Substitutions in a nanobody directed at a DUF35 domain-containing protein

The target is a DUF35 domain-containing protein from Bacillaceae.

Target sequence: MDIRKLLKSILQQYGHDVVYVEKDRRFRCSCYSERSGESADPNCPKCFGTSFYVTFRKVKVRRVISSVPETLIGVNKLTEEGNVTLKAYVYYMEYDAYPKEGDLILEVDWKNGIPVNIKEKLFISVVEPKLGDQGRVEFYQVYCRYTPKGANDDDALSTH

Starting nanobody (numbered sequentially, not by an antibody scheme): QVQLQESGGGLVEAGGSLRLSCLGSGLNPNYGEMGWFRQAPGKEREFVASIDWLVNVTNYADSVKGRFTISRDNAKNTVYLQMSSLKPEDTAVYYCAGRVGRYRYVWGQGTQVTVSS

Predicted structure:
Amino acid sequence: MDIRKLLKSILQQYGHDVVYVEKDRRFRCSCYSERSGESADPNCPKCFGTSFYVTFRKVKVRRVISSVPETLIGVNKLTEEGNVTLKAYVYYMEYDAYPKEGDLILEVDWKNGIPVNIKEKLFISVVEPKLGDQGRVEFYQVYCRYTPKGANDDDALSTH
Amino acid sequence: QVQLQESGGGLVEAGGSLRLSCLGSGLNPNYGEMGWFRQAPGKEREFVASIDWLVNVTNYADSVKGRFTISRDNAKNTVYLQMSSLKPEDTAVYYCAGRVGRYRYVWGQGTQVTVSS
């Protein structure tokens, strides 16, 4: 059984599309201020708070809520002064999706193949390549934490 | 097979306007980045503008900001470059480019824009 083909079949049957936000560290976003030394505006609709130029691609994934170590996904713990709950997500992606830690996943609503609303913005904390017998990557498990949607993030979506 | 076809180039007087079109076919639906580059005689090809059709994010070279506008029509698989306030230094062959893989781009054949003084 070819594991890459099996995962493709599973994603086609049970998966869904997300918008993958890929950070390009070669270029800063226009919202970045070199004078202040601060990172980007966390509400910037061009870079989604990454402070770098970003590119976008559609990636088919399968999301599973499962038991994961809290240290892998950045789950917030109870503080002395209150409770914070952080959603934790594990994504399966094909071997050629090339996920990287620090990138973002946008769960979106789709209309006519176009993203029209961001439901969730997720930060990629850990990427685990799953290797086959020959040492090649067969697929990725991608561990994400929820991040608050920026006030202007939906402004980045298509006007279609 | 991915193909990009530019159109709309021509001769225009300084201060004038032109609209370039780039019709795409066979594009990879997983990548939305498309853009325009230009090459003047004896110079390196340079970035002009880009748009991502998956999201409404645009980028412009400093030399064209405020004068050029990139847009898309997803129903027609077409990207447009509206050029206004044209200058003689905008004279170049304009190329459409589209992202078809993580590191792979395809290019059109180019369309000539000539701005006379």
């Amino acid at each position: 059984m070819d594991i890459r083909k099996l995962l493709k079949s599973i994603l086609q049957q049970y998966g869904h599309d997300v918008v993958y936000v890929e950070k390009d560290r070669r270029f800063r976003c226009s919202c970045y201020s070199e004078r202040s030394g601060e990172s980007a505006d966390p509400n910037c609709p061009k870079c989604f708070g990454t402070s770098f130029y970003v590119t976008f691609r559609k990636v088919k994934v399968r999301r599973v809520i499962s038991s994961v170590p809290e240290t892998l996904i950045g789950v917030n713990k109870l503080t002395e002064e209150g409770n914070v709950t952080l959603k934790a997500y594990v994504y399966y992606m094909e071997y050629d999706a090339y996920p990287k830690e620090g990138d973002l996943i946008l769960e979106v609503d789709w209309k006519n193949g176009i993203p029209v609303n961001i439901k969730e913005k997720l930060f990629i904390s850990v990427v685990e390549p799953k290797l086959g017998d020959q040492g090649r990557v067969e697929f990725y498990q991608v561990y994400c934490r929820y991040t608050p949607k920026g006030a202007n993030d939906d402004d980045a979506l298509s006007t279609h | 097979q991915v193909q990009l076809q530019e159109s709309g180039g021509g001769l225009v007087e300084a201060g004038g306007s032109l609209r370039l079109s780039c019709l795409g076919s066979g594009l990879n639906p997983n990548y939305g980045e498309m853009g325009w580059f230009r090459q003047a005689p004896g110079k390196e090809r340079e970035f002009v503008a880009s748009i991502d059709w998956l999201v409404n994010v645009t980028n412009y070279a400093d030399s064209v900001k405020g004068r050029f506008t990139i847009s898309r029509d997803n129903a027609k698989n077409t990207v447009y470059l509206q050029m206004s306030s044209l200058k003689p230094e905008d004279t170049a062959v304009y190329y459409c480019a589209g992202r078809v893989g993580r590191y792979r781009y395809v290019w059109g054949q180019g369309t000539q824009v000539t701005v006379s003084s």

All structures and binding outcomes described here are computational predictions, and none has been measured.

The first design makes two CDR2 substitutions, Leu54→Tyr and Val55→Met. Both original residues rest on target Phe56, and Leu54 also contacts target Arg57, Lys58 and Trp110. The variant's predicted engagement with the target fades sharply from that of the starting nanobody, which remains the running best. No reliable complex emerges. The larger side chains may crowd this patch, although neither can be blamed individually.

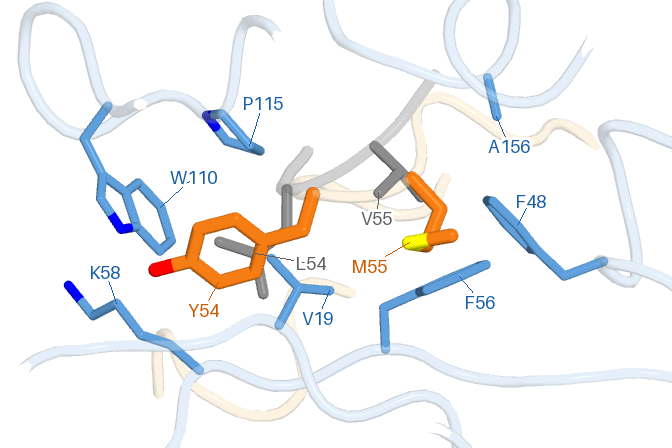
Leu54→Tyr and Val55→Met overlaid on the earlier pose near target Phe56, Lys58 and Trp110, with old side chains gray, new ones orange and target residues blue. Only one of the repeated predictions is pictured each time, with dashes for its possible hydrogen bonds; the text goes by what most predictions agree on, which may be fewer bonds.

Arg99→His alters a CDR3 residue that forms a salt bridge with target Glu22 and a hydrogen bond to target Thr55, despite lying near the positive target Arg57. The substitution greatly impairs predicted binding and leaves the pose uncertain. Histidine, shorter and mostly uncharged, probably cannot sustain the salt bridge.

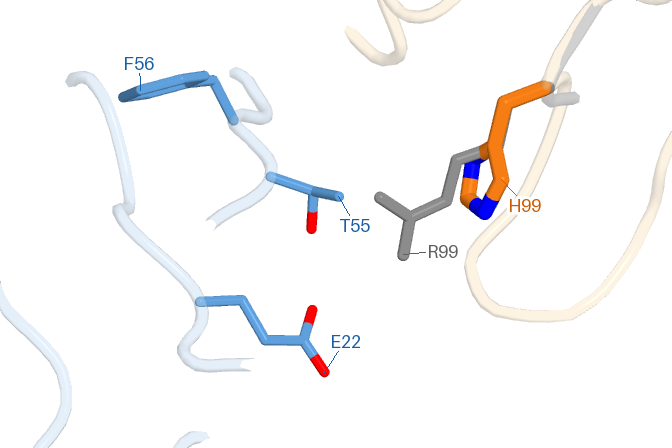
Arg99→His overlaid on the earlier pose beside target Glu22, Thr55 and Phe56.

Asn59→Gly removes a CDR2 side chain that lies against target Tyr53. In silico, this should lower affinity substantially. The model cannot place the variant with confidence, perhaps because glycine both gives up that contact and loosens the backbone.

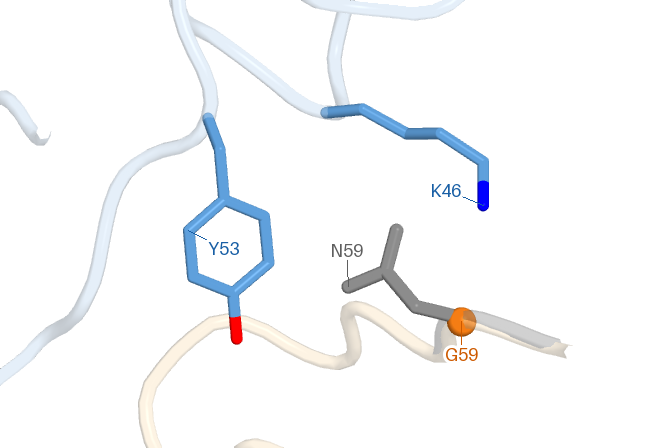
Asn59→Gly overlaid on the earlier pose near target Lys46 and Tyr53.

Ser50→His enlarges a CDR2 residue that only grazes target Tyr53. Against the running best, the computed outcome is strongly negative for binding. No dependable pose is found, and so faint an original contact does little to explain why.

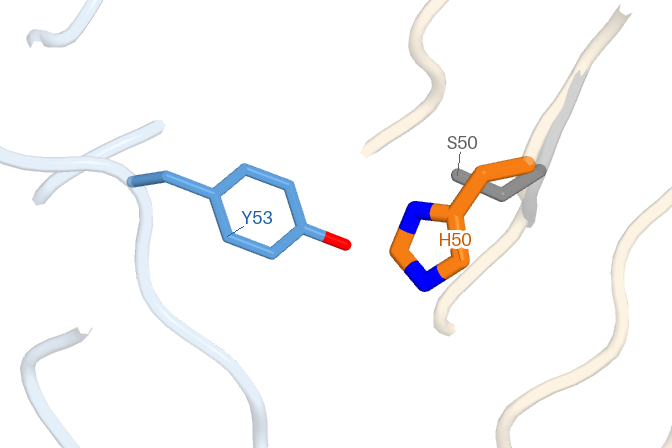
Ser50→His overlaid on the earlier pose beside target Tyr53.

Asn56→Asp adds a negative charge in CDR2, where the backbone hydrogen-bonds to that of target Ala156. With aspartate swapped in, the nanobody is predicted to be a much weaker binder, without a settled pose. Aspartate could in principle make the same backbone bond, so the cause is unclear.

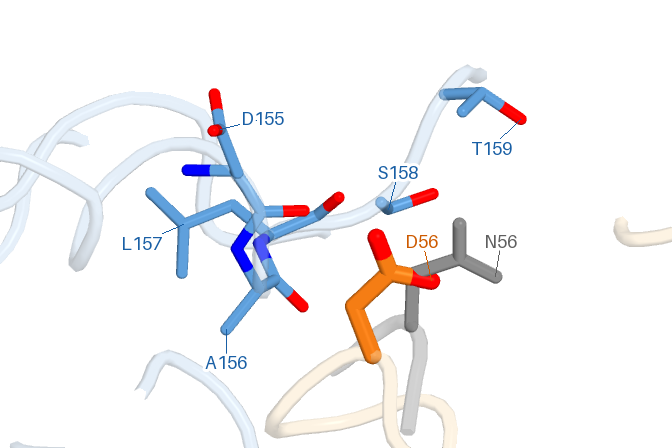
Asn56→Asp overlaid on the earlier pose along target Asp155 to Thr159.

The next design combines Glu33→Thr in CDR1 with Arg102→Val in CDR3. Glu33 hydrogen-bonds to target Tyr53, while Arg102 pairs with target Glu22, contacts target Tyr98 and sits near the positive target Arg57 and Lys100. Introduced together, the substitutions improve predicted binding, and this design becomes the running best. Thr33 lightly touches target Thr55 and Phe56. Val102 keeps the contact with target Tyr98, which binder Tyr103 now joins, and binder Leu54 reaches target Val19. Relief of charge repulsion may outweigh the lost salt bridge, but the two substitutions cannot be judged separately.

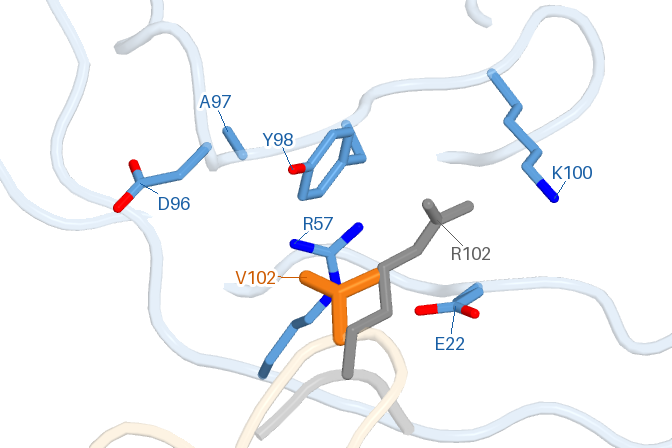
Arg102→Val among target Glu22, Arg57, Tyr98 and Lys100.

Asp52→Glu lengthens a CDR2 side chain that rests on target Phe56. Engagement with the target likely intensifies, and the substitution is carried forward. Glu52 contacts both target Thr55 and Phe56 and hydrogen-bonds to the Phe56 backbone, suggesting that the extra methylene brings the carboxylate within reach of this strand. Binder Val102 gains a contact with target Arg57, while binder Leu54 withdraws from target Val19, Trp110 and Pro115.

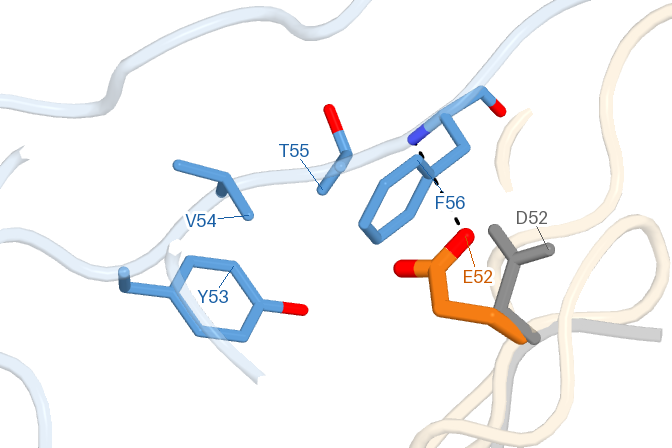
Asp52→Glu beside the target segment from Tyr53 to Phe56.

Gly32→Leu and Ser50→Asp come next. Gly32, in CDR1, just brushes target Phe56, and Ser50 now hydrogen-bonds to target Tyr53. The pair impairs predicted binding and is not retained. Asp50 keeps the hydrogen bond and packs against target Tyr53, and binder Leu54 regains its lost contacts, but Leu32 finds no stable partner. These contacts do not account for the decline, though replacing glycine might strain the loop.

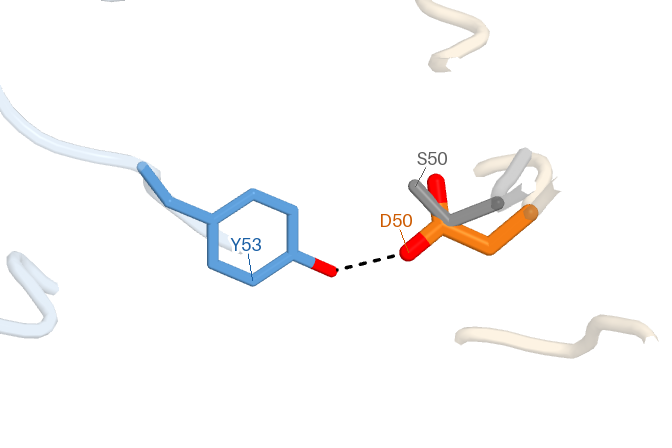
Ser50→Asp beside target Tyr53.

Glu52→Leu and Thr58→Gln both fall in CDR2, where Glu52 bonds to the backbone of target Phe56 and Thr58 makes a backbone hydrogen bond with target Lys46. In silico, the pair should lower affinity markedly. No trustworthy pose results. Leucine's side chain cannot accept a hydrogen bond, a plausible cause, although Gln58 may also contribute.

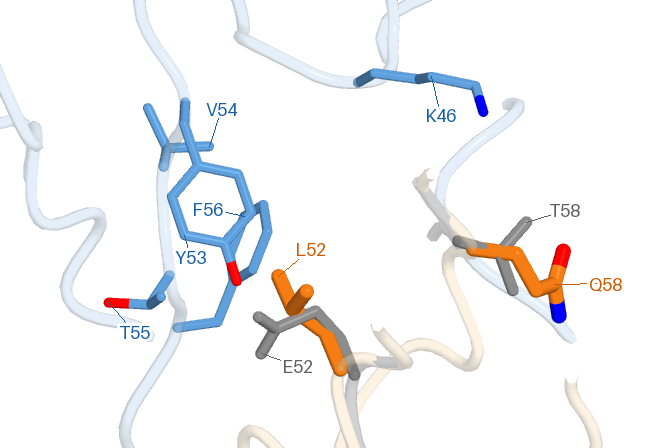
Glu52→Leu and Thr58→Gln overlaid on the earlier pose near target Lys46, Thr55 and Phe56.

Glu52→Gly, made alone, removes the side chain that engages target Thr55 and Phe56. The computed outcome is strongly negative for binding relative to the running best. Gly52 has no lasting contact, and the hydrogen bonds from binder Ser50 to target Tyr53 and from binder Asn56 to target Ala156 also disappear. The glutamate therefore seems to help seat the surrounding loop.

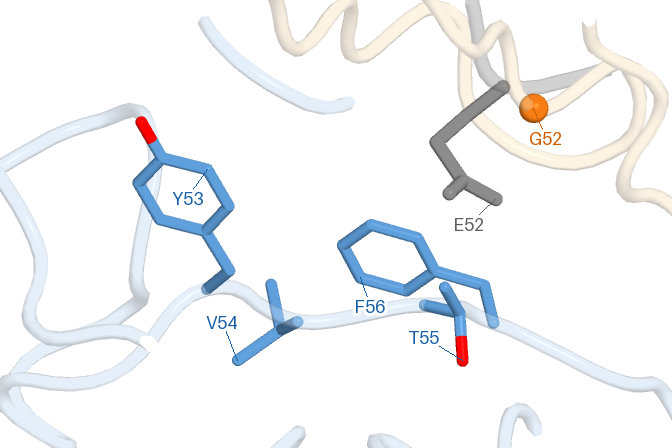
Glu52→Gly beside the target segment from Tyr53 to Phe56.

Thr33→Val and Arg99→Pro replace a threonine lying against target Thr55 and the arginine that bonds to target Glu22 and Thr55. With both swapped in, the nanobody ends up a far weaker predicted binder, and its placement is unresolved. Proline forfeits the arginine's bonds and restricts the CDR3 backbone. That fits the histidine result, but an effect of Val33 cannot be excluded.

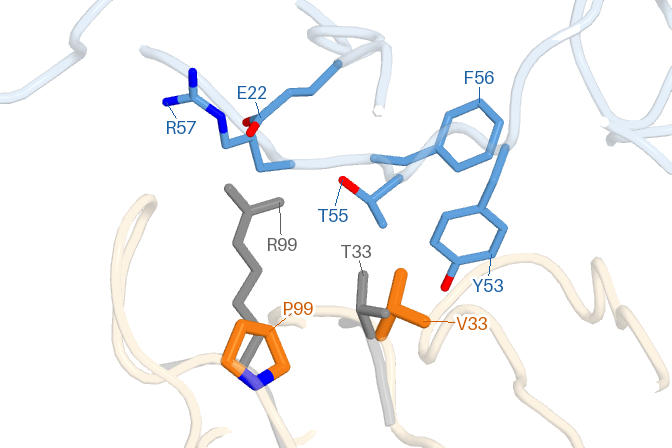
Thr33→Val and Arg99→Pro overlaid on the earlier pose near target Glu22, Thr55 and Arg57.

Arg99→Glu reverses the charge of the binder residue that pairs with target Glu22 and lies near target Arg57. It is a major setback for predicted binding, with no credible pose. Although glutamate might complement target Arg57, it would face another acid in Glu22. Each replacement so far suggests that this position needs a long, positive side chain.

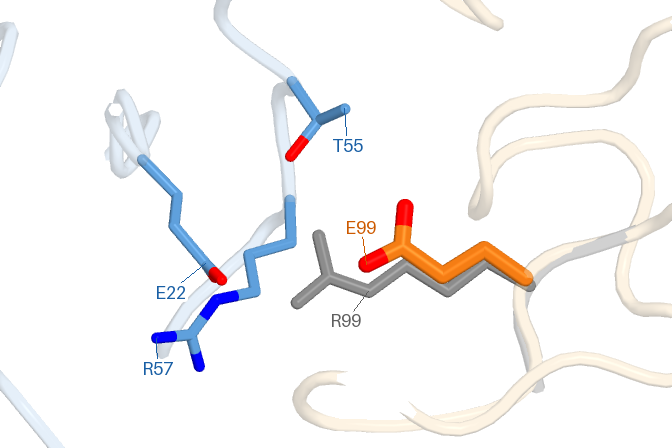
Arg99→Glu overlaid on the earlier pose beside target Glu22, Thr55 and Arg57.

Ser50→His and Asn56→Asp now return as a pair. In the running best, Ser50 hydrogen-bonds to target Tyr53, and Asn56 makes its backbone bond with target Ala156. Predicted engagement intensifies, making this the new running best. His50 gives up the hydrogen bond and skims target Val54 and Thr55, while Asp56 keeps the backbone bond and adds a contact with target Ser158. The binder's framework also joins in, with Phe47 resting on target Phe27 and Tyr53, and Tyr60 making a backbone hydrogen bond with target Tyr53. Binder Val55 and Val57 lose contact with target Leu157 and Lys46, respectively.

The framework contacts may explain the gain. Each substitution alone was strongly unfavorable in the starting nanobody, so the benefit apparently depends on their pairing, on the intervening changes, or on both.

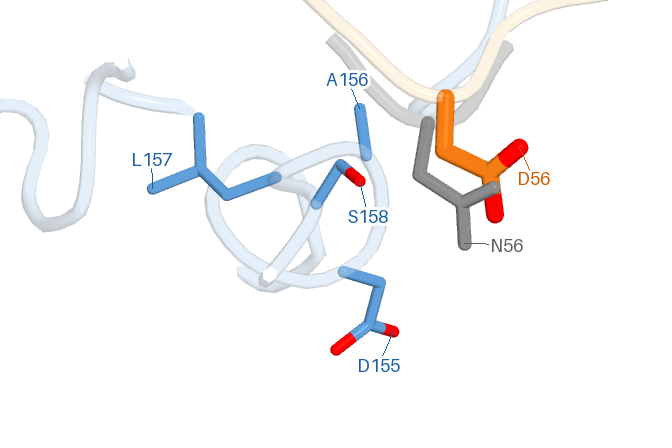
Asn56→Asp beside target Asp155, Ala156, Leu157 and Ser158.

Thr33→Ser and Asn59→Tyr change a residue in slight contact with target Thr55 and Phe56 and another resting on target Tyr53. Together they impair predicted binding and are set aside. Ser33 behaves much like threonine. Tyr59 contacts target Lys46 and Tyr53 and hydrogen-bonds to the backbone of target Val54, and binder Val55 reaches target Phe48. However, the framework contacts of binder Phe47 and Tyr60 vanish. The bulky ring may displace them, though its effect is not isolated.

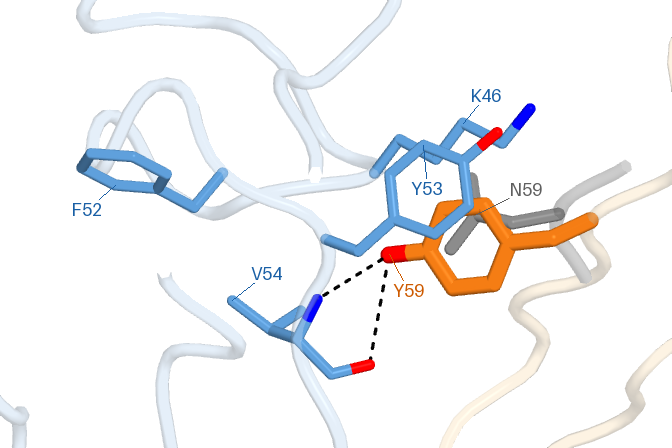
Asn59→Tyr among target Lys46, Phe52, Tyr53 and Val54.

Asn30→Arg accompanies Glu52→Ser. Asn30, in CDR1, lies against target Lys58 and bonds with it backbone to backbone, while Glu52 holds target Thr55 and Phe56. In silico, the pair should lower affinity, so the running best stands. Arg30 preserves the Lys58 contacts and adds a salt bridge to target Asp17, but approaches the positive target Lys60. Ser52 still touches target Phe56 but loses the hydrogen bond, and binder Phe47 leaves target Tyr53. Serine's short reach is a likely cause, consistent with the other variants at this position, although repulsion at Arg30 may contribute.

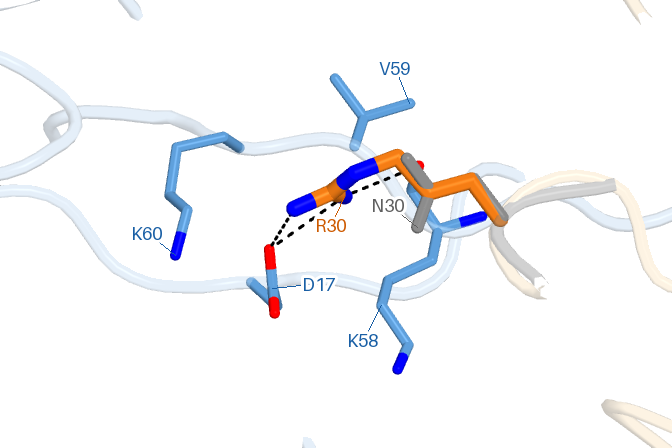
Asn30→Arg near target Asp17, Lys58, Val59 and Lys60.

The best design overall carries Glu33→Thr, Ser50→His, Asp52→Glu, Asn56→Asp and Arg102→Val. Its interface is modelled with confidence, and its predicted binding is far better than that of the starting nanobody.

Final sequence: QVQLQESGGGLVEAGGSLRLSCLGSGLNPNYGTMGWFRQAPGKEREFVAHIEWLVDVTNYADSVKGRFTISRDNAKNTVYLQMSSLKPEDTAVYYCAGRVGVYRYVWGQGTQVTVSS

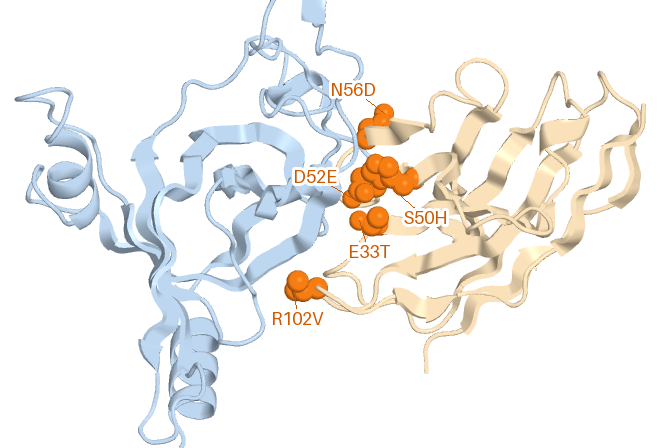
The final complex, with the target pale blue, the binder pale orange and the substituted side chains as orange spheres.

The predictions favor a binder that covers the target from Tyr53 to Lys58, with CDR2 supplying much of the interface. The clearest preferences are glutamate at binder position 52, long enough to reach the backbone of target Phe56, and arginine at 99, paired with target Glu22. Compact hydrophobic residues at binder positions 54, 55 and 57 cover target Phe56, while binder Asn59, Phe47 and Tyr60 gather around target Tyr53. Valine at 102, accompanied by threonine at 33, suits the surface at target Arg57 and Tyr98. Binder His50 and Asp56 are favored only as a pair, and only in the background containing the earlier gains.

The predictions argue against replacing binder Arg99, shortening Glu52 or making it nonpolar, placing glycine at 59, and enlarging 54 and 55 together. They also counsel against pursuing a new salt bridge or hydrogen bond at the expense of the framework contacts around target Tyr53.